# Fitting a nanobody to the strands and tail of elongation factor 1-beta

How do you grip a surface where greasy and charged side chains sit side by side? The site here, on elongation factor 1-beta from TACK group archaea, mixes leucine, isoleucine and valine with lysine and arginine along a set of strands, then trails into a short C-terminal tail. A binder has to cover the hydrophobic groups without stranding the polar ones.

The structures and binding effects described here all come from computation, and none has been measured.

Target sequence: MSKVLIRIRILPTETSVDLKELASRISTALKGIADVIRTVEEPIAFGLSALIVDLVMDEREGGTYDIEQTLSSVDGIGELDIVRVSLLSGA

Starting nanobody: QVQLQESGGGLVQAGGSLRLSCAASGGTSDILFMAWFRQAPGKAREFAAGILVGSDYTDYEDSVKGRFTISRDNAKNTMYLQMNSLKPEDTAVYYCAAATDIPDGLTRVIEEYDYWGKGTQVTVSS

Predicted starting complex, target first:
Amino acid sequence: MSKVLIRIRILPTETSVDLKELASRISTALKGIADVIRTVEEPIAFGLSALIVDLVMDEREGGTYDIEQTLSSVDGIGELDIVRVSLLSGA
Amino acid sequence: QVQLQESGGGLVQAGGSLRLSCAASGGTSDILFMAWFRQAPGKAREFAAGILVGSDYTDYEDSVKGRFTISRDNAKNTMYLQMNSLKPEDTAVYYCAAATDIPDGLTRVIEEYDYWGKGTQVTVSS
């Protein structure tokens, strides 16, 4: 079964958003869809950090749309970018 | 930073089994993928098996598939390679390797691995 590693970059709606809580909400929202395997806070400017989320899911048609659709209802996400999609080929 | 230490190598008769361990320490939260490479005498170092940290994804080179099993204990930050039905051609130095990023999904490509152990010798006698 082929897997896809997806890196997303999230800008919070405002600097007061707690990124640990945001990461938790994202992980909860993605249960059953993708496994969140790493989160990193990336400083952008004074007081503002992006949340970098690495997740893995089964390769399937519409997988990235499923991620975007699921996360569209999560409070605190201002912008969401799919930075990278990598096919992990199993044999 | 990340440090990898292999153990469990040795001499074993053909048909036998060994379990290799790779203990990781230092900034281990940054590791995305871990693998075993092996280098037989006079040959290039080649991918044998790999595992995605935090997932059930594993990958095996064809010649070891069905005989070798890679696993990881997340609590101990230790990766294992169970090697069964060993053959003389499995004789090699086995290296643990770790990648903090795999931007193109190239999990078998040696250049994608940032950290390496010193290696452990496995010798399979006929």

Residues are numbered sequentially along each chain, without an antibody numbering scheme.

In the starting model, the binder's CDR1 loop sets Asp30 and Leu32 beside target Arg38. CDR2 lays Leu52 on target Ile37 and Val56, with Asp56 and Tyr57 by target Lys3. CDR3 runs past target Arg7, Arg84 and Ser86 toward the tail. Each candidate makes two swaps in the best design so far and is compared with it.

## CDR2 and the hydrophobic patch

The first candidate, Leu52→Arg with Asp56→Glu, is predicted to be strongly affinity-lowering. No reliable bound structure emerges, so there are no new contacts to inspect. Arginine puts a charge where leucine covered target Ile37 and Val56, a plausible cost, though lengthening the acid that paired with target Lys3 may also matter.

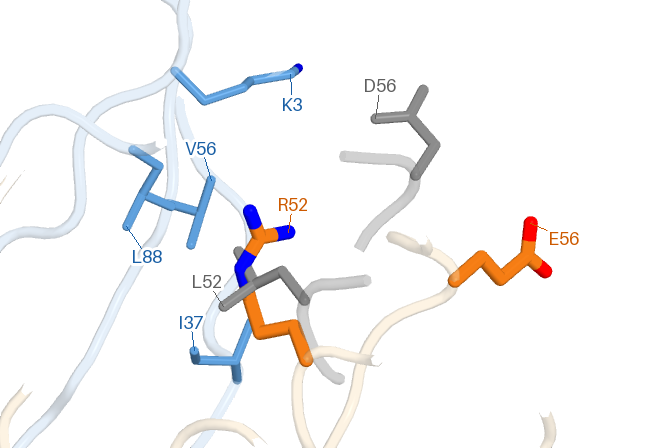
Leu52→Arg and Asp56→Glu near target Lys3, Ile37, Val56 and Leu88, with old side chains in gray, new ones in orange and target residues in blue. Throughout, dashed lines are the polar contacts of just the one model drawn; a bond that most other predictions lack is treated as absent in the text.

Once Asp30→Asn and Leu52→Tyr are in the sequence, predicted affinity is much lower. Again the model cannot settle on a complex. Asp30 bonded to target Arg38 through its backbone, which asparagine could also do, so suspicion falls on fitting a bulky ring into leucine's place.

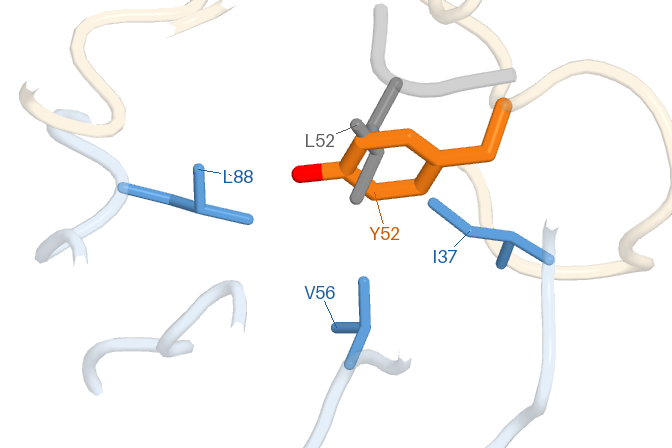
Leu52→Tyr beside target Ile37, Val56 and Leu88.

With Asp56→Ala and Tyr57→Trp, the modelled association seems to deteriorate. Tryptophan rests on target Lys3 and Leu88 just as tyrosine did, while alanine gives up the salt bridge to Lys3. That loss may explain the drop, but the larger ring could share the blame. The starting design stays in place.

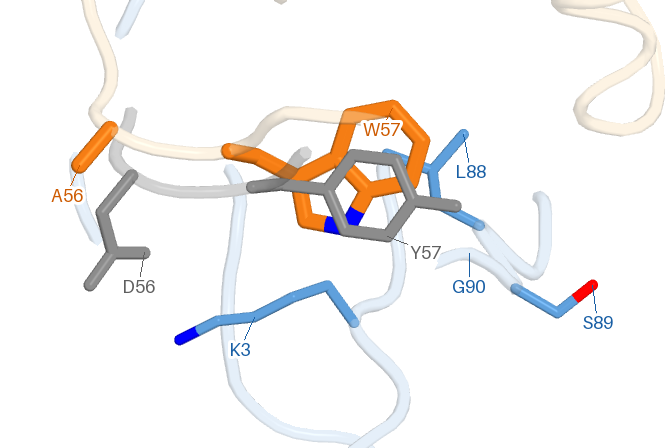
Tyr57→Trp and Asp56→Ala by target Lys3, Leu88, Ser89 and Gly90.

## Backbone along the tail and strands

If you make Leu106→Arg and Thr107→Val, predicted binding goes up. Thr107 only grazed target Leu88, whereas Val107 forms a backbone-to-backbone hydrogen bond with target Ser89. Arg106 brushes Ser89, where leucine had no lasting contact, and binder Ile102 slips off target Leu5. Valine favors an extended backbone, which may help the loop align with the tail. Both swaps are kept.

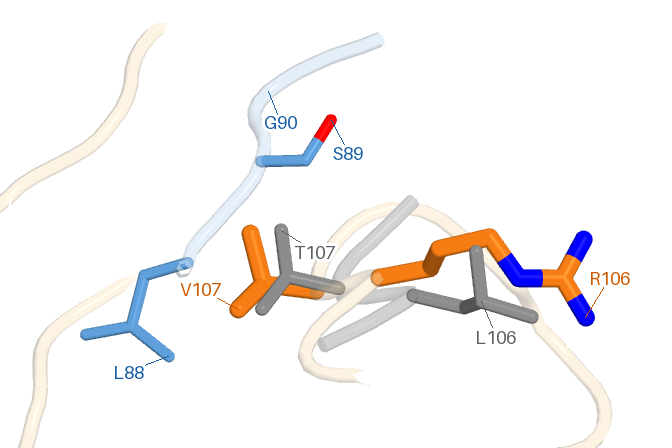
Thr107→Val and Leu106→Arg along target Leu88, Ser89 and Gly90.

Asp59→Tyr with Thr100→Ala is predicted to be highly unfavorable for binding. Asp59 lay lightly against target Gly90, and Thr100 made a backbone hydrogen bond to target Arg38. Tyrosine might crowd the tail, or alanine might loosen CDR3, but the candidate yields no trustworthy pose to decide between them.

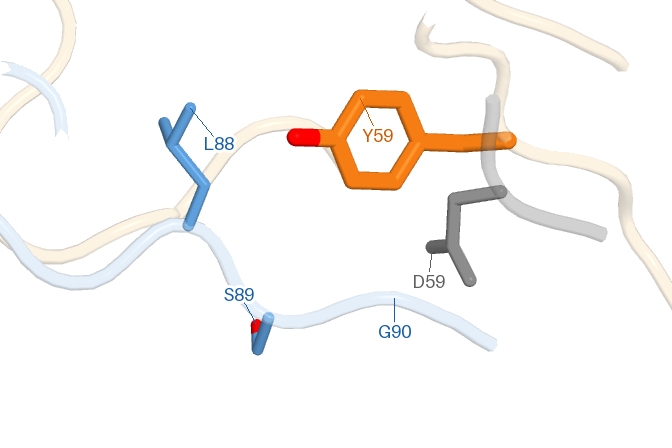
Asp59→Tyr near target Leu88, Ser89 and Gly90.

The variant with Gly54→Asn and Val109→Pro comes out as affinity-enhancing in the prediction. Glycine hardly reached target Ile37; asparagine packs against it and hydrogen-bonds to its backbone. Position 109 stays clear of the target, though proline may stiffen the loop. Elsewhere, binder Ile102 settles on target Leu5 and Leu88, and binder Asp56 regains its intermittent salt bridge to target Lys3. This becomes the best design so far.

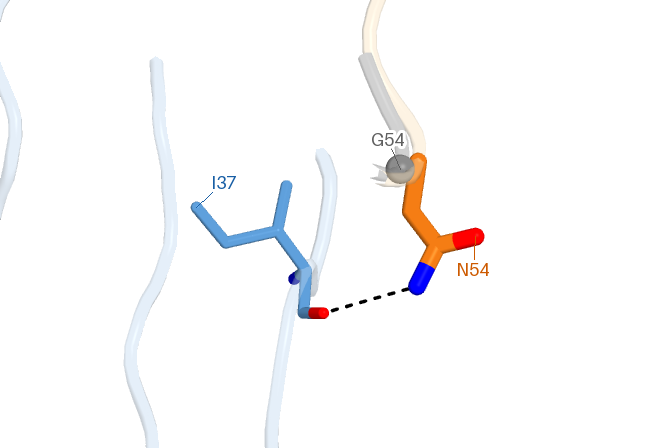
Gly54→Asn next to target Ile37.

## The loop positions around the patch

Once Asp56→Pro and Arg106→Ser are in, affinity is expected to be far lower. Proline loses the salt bridge to target Lys3 and merely skims target Asp35. Arg106 by now hydrogen-bonds to the backbone of target Ala91, a bond the short serine gives up. Despite some new contacts, binder Leu52 leaves target Ile37 and binder Gly105 loses its backbone bond to target Ser89, suggesting that both loops shift.

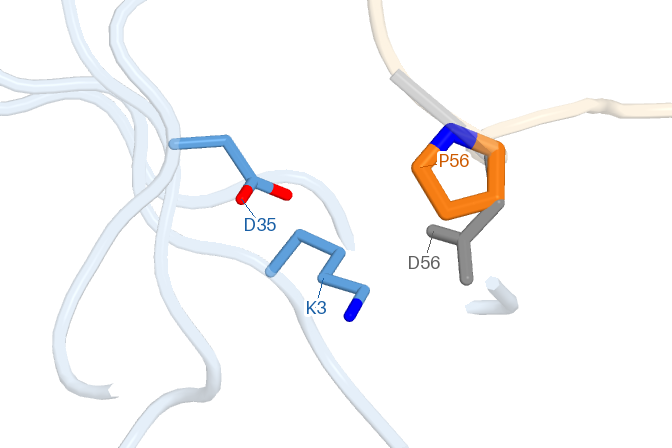
Asp56→Pro with target Lys3 and Asp35.

With Leu32→Val and Leu52→Met, the predicted association seems to hold. Flexible, nonpolar methionine still covers target Ile37 and Val56 and also reaches Leu88, while the shorter valine keeps target Arg38 but loses Ile37. Binder Ser55 gains contacts with target Asp35 and Val56, but polar links from binder Asp30, Asn54 and Asp101 drop away. It looks like an even trade, and neither swap is kept.

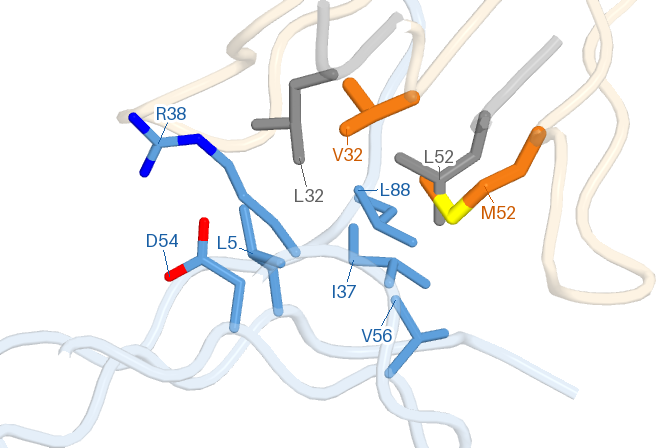
Leu52→Met and Leu32→Val among target Leu5, Ile37, Arg38, Asp54, Val56 and Leu88.

If you make Asp101→Ser and Arg108→Lys, computed binding goes down sharply. Asp101 formed salt bridges with target Arg7 and Arg84, and neutral serine holds neither. Lysine still lies against target Gly90 but lacks arginine's hydrogen bond to its backbone. Leaving the target's arginines without their acid is probably costly, although the swaps cannot be separated.

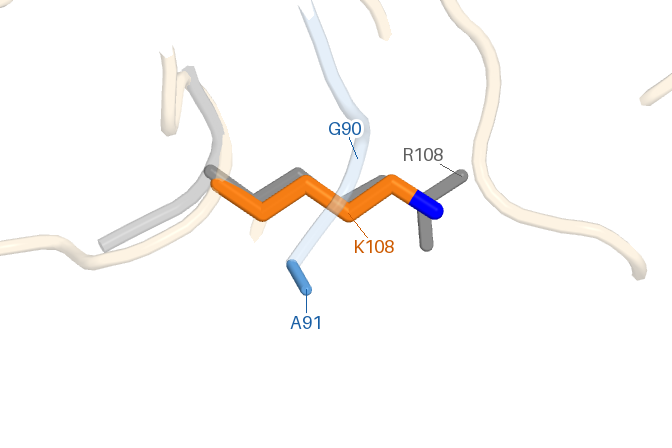
Arg108→Lys beside target Gly90 and Ala91.

## CDR1 and its CDR2 neighbors

Asp30→Tyr with Glu112→Leu is favorable for predicted binding. Tyrosine retains the backbone hydrogen bond to target Arg38 and adds packing on target Val40, a hydrophobic surface that suits a ring better than a carboxylate. Position 112 makes no stable contact before or after, so the ring is the more visible explanation, though not a proven one. Both swaps carry forward.

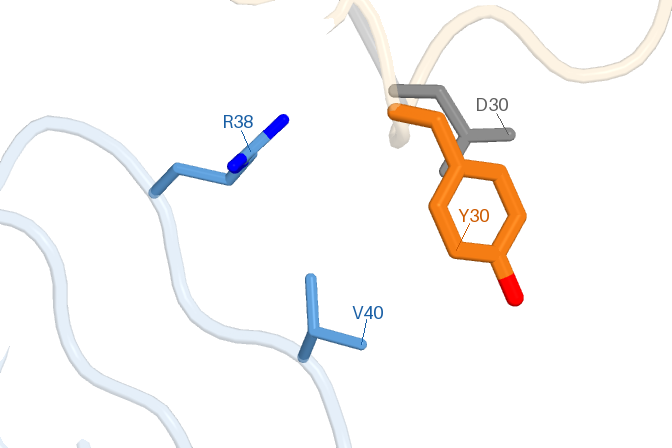
Asp30→Tyr at target Arg38 and Val40.

The pairing of Tyr30→Leu and Leu52→Arg is predicted to be severely affinity-lowering. It removes the ring from target Val40 and puts a charge by target Ile37 and Val56, and no dependable complex results. Arg52 has now met this fate with different partner swaps, which points to a poor match with the hydrophobic patch.

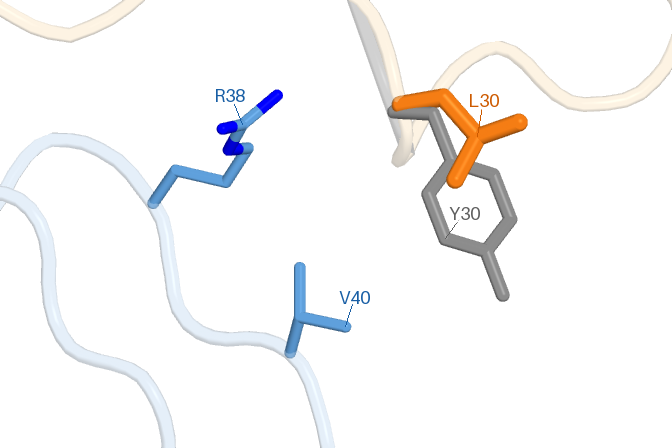
Tyr30→Leu near target Arg38 and Val40, with the variant laid onto the earlier design's pose.

Once Leu52→Ile and Tyr57→Ser are in the sequence, modelled affinity is much lower. Isoleucine, branching closer to the backbone, keeps target Ile37 but misses Val56. Serine scarcely meets target Lys3, whereas tyrosine covered both Lys3 and Leu88. Each swap leaves nonpolar surface less well covered, a likely reason for the fall.

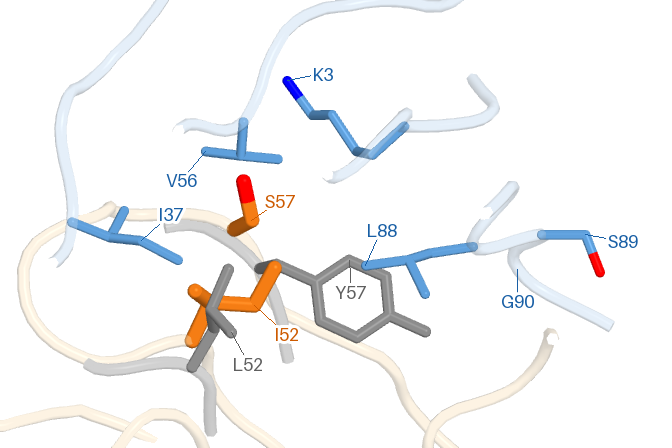
Leu52→Ile and Tyr57→Ser facing target Lys3, Ile37, Val56, Leu88, Ser89 and Gly90.

## Between the strands and the tail

With Tyr30→His and Arg108→Tyr, the predicted association seems to deteriorate badly. Histidine keeps the backbone bond to target Arg38, but its smaller, more polar ring no longer packs on Val40. Tyr108 loses both the hydrogen bond and the packing that arginine had with target Gly90. The binder appears to loosen at both places.

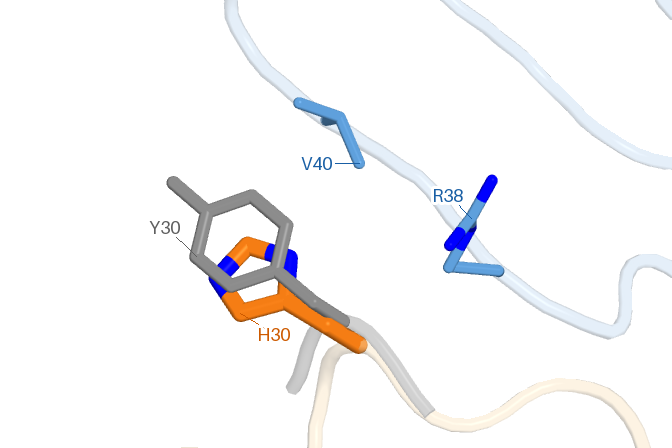
Tyr30→His by target Arg38 and Val40.

If you make Asn54→Gly and Val107→Ile, expected binding goes down. Returning to glycine removes the hydrogen bond and packing at target Ile37. Isoleucine preserves the backbone pairing with target Ser89 and adds packing on Gly90, but binder Arg106 lets go of target Ala91. The extra packing apparently cannot repay those losses.

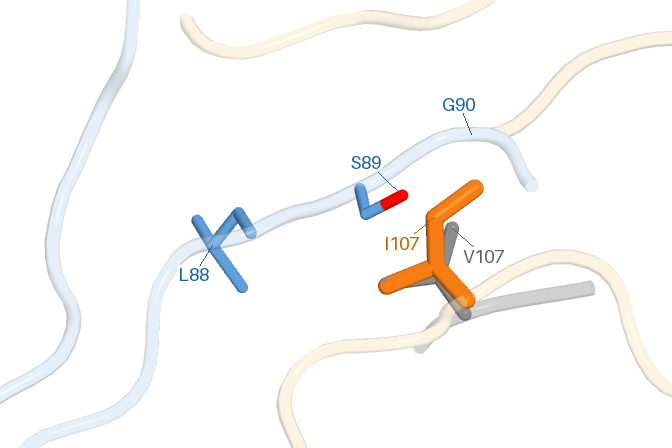
Val107→Ile along target Leu88, Ser89 and Gly90.

Tyr57→Arg with Asp59→Glu is strongly unfavorable for binding in the model. Arginine trades the ring's packing on target Lys3 and Leu88 for glancing contacts, and brings a like charge near the lysine. Glutamate moves closer onto target Gly90, but binder Val107 loses its backbone bond to target Ser89, so the tail may be displaced.

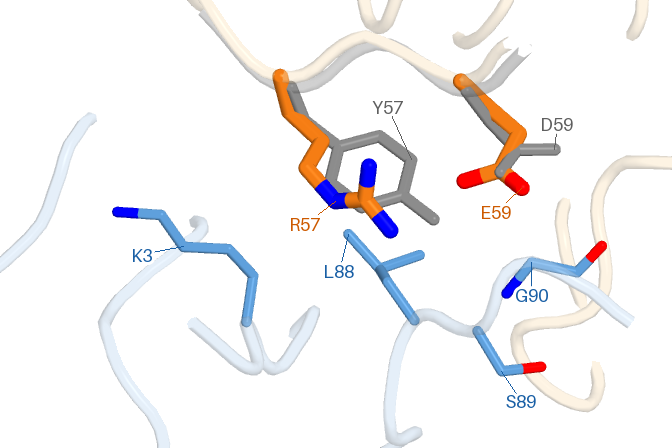
Tyr57→Arg and Asp59→Glu near target Lys3, Leu88, Ser89 and Gly90.

The variant carrying Asn54→Lys and Asp56→Glu is predicted to be affinity-preserving. Lysine packs on target Ile37 without asparagine's hydrogen bond. Binder Asp56 only brushes target Lys3 in the best design so far, so little is lost when glutamate makes no lasting contact. Packing may be what matters most at binder position 54. Neither swap is adopted.

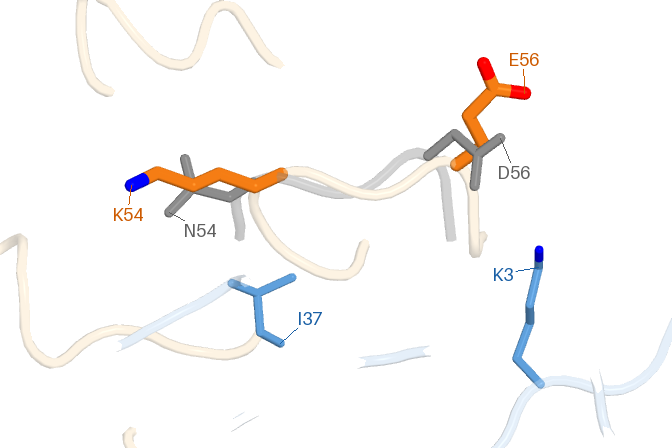
Asn54→Lys and Asp56→Glu with target Lys3 and Ile37.

## CDR3 and CDR1 at close range

Once Asp104→Glu and Gly105→Asp are in, computed affinity is far lower. Position 104 touches the target only lightly either way, but Asp105 loses glycine's backbone pairing with target Ser89. Binder Pro103 and Arg106 also lose their hydrogen bonds to target Ser86 and Ala91. Glycine may permit a tight backbone shape that aspartate disturbs.

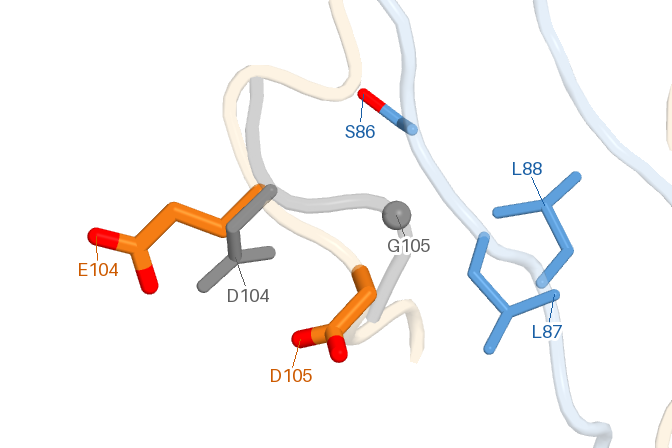
Gly105→Asp and Asp104→Glu against target Ser86, Leu87 and Leu88.

With Tyr30→Phe and Val107→Gln, the modelled association seems to weaken greatly. Phenylalanine reproduces tyrosine's contacts with target Arg38 and Val40. Glutamine, however, loses the backbone bond to target Ser89, and binder Arg106 releases target Ala91. That points toward position 107, where β-branched valine may hold the chain in register.

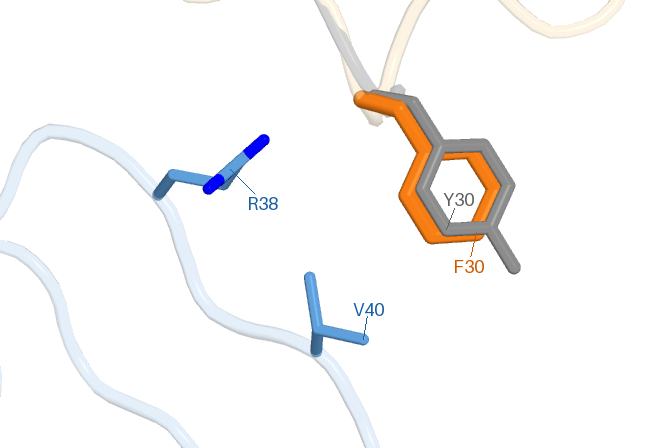
Tyr30→Phe at target Arg38 and Val40.

If you make Leu32→Gly and Arg106→Ser, predicted binding drops steeply. Glycine has no side chain to replace leucine's packing on target Ile37 and Arg38, and serine again gives up the bond to target Ala91. Some new contacts form, but binder Gly105 separates from target Ser89 and binder Ile102 from target Leu88. Both losses accompanied the earlier Ser106 candidate, suggesting that arginine helps organize the loop.

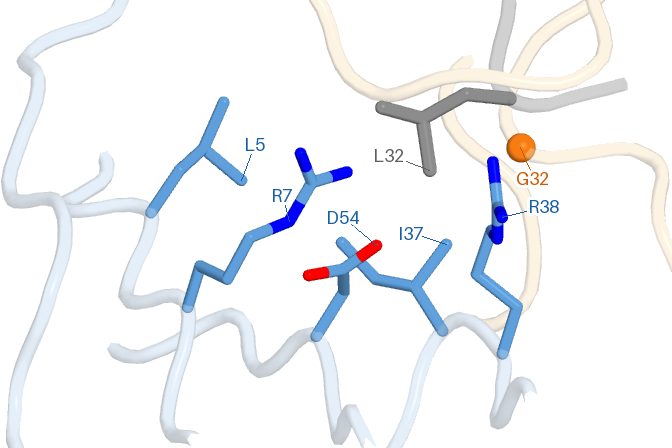
Leu32→Gly among target Leu5, Arg7, Ile37, Arg38 and Asp54.

## What this target asks of a binder

The best design overall carries Asp30→Tyr, Gly54→Asn, Leu106→Arg, Thr107→Val, Val109→Pro and Glu112→Leu. It is predicted to bind far better than the starting nanobody, with a confidently modelled interface.

Final nanobody: QVQLQESGGGLVQAGGSLRLSCAASGGTSYILFMAWFRQAPGKAREFAAGILVNSDYTDYEDSVKGRFTISRDNAKNTMYLQMNSLKPEDTAVYYCAAATDIPDGRVRPIELYDYWGKGTQVTVSS

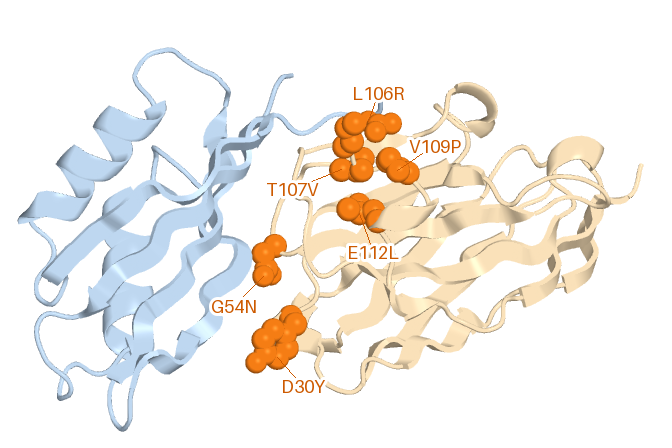
The whole final complex, with the target in pale blue, the binder in pale orange and side chains that differ from the start as orange spheres.

On the strands, the predictions favor hydrophobic cover of the right shape. That means leucine, or perhaps methionine, at binder position 52 over target Ile37 and Val56, with binder Leu32 and a side chain at 54 also reaching Ile37. They favor a tyrosine-like ring at binder 30 for target Val40, tyrosine at binder 57 for target Lys3 and Leu88, and binder Ile102 on target Leu5 and Leu88. Binder Asp101 supplies the acid for target Arg7 and Arg84, while the backbones of binder Tyr30 and Thr100 engage target Arg38.

Toward the tail, they favor backbone recognition. Binder Pro103 bonds to target Ser86, binder Gly105 and Val107 pair with target Ser89, and binder Arg106 and Arg108 reach the backbones of target Ala91 and Gly90.

Because swaps came in pairs, the cautions are inferences. The predictions argue against a charge or bulky ring at binder position 52, stripping down 32 or 57, removing the acid at 101, and changes from 105 to 108 that break the hydrogen bonds to the tail.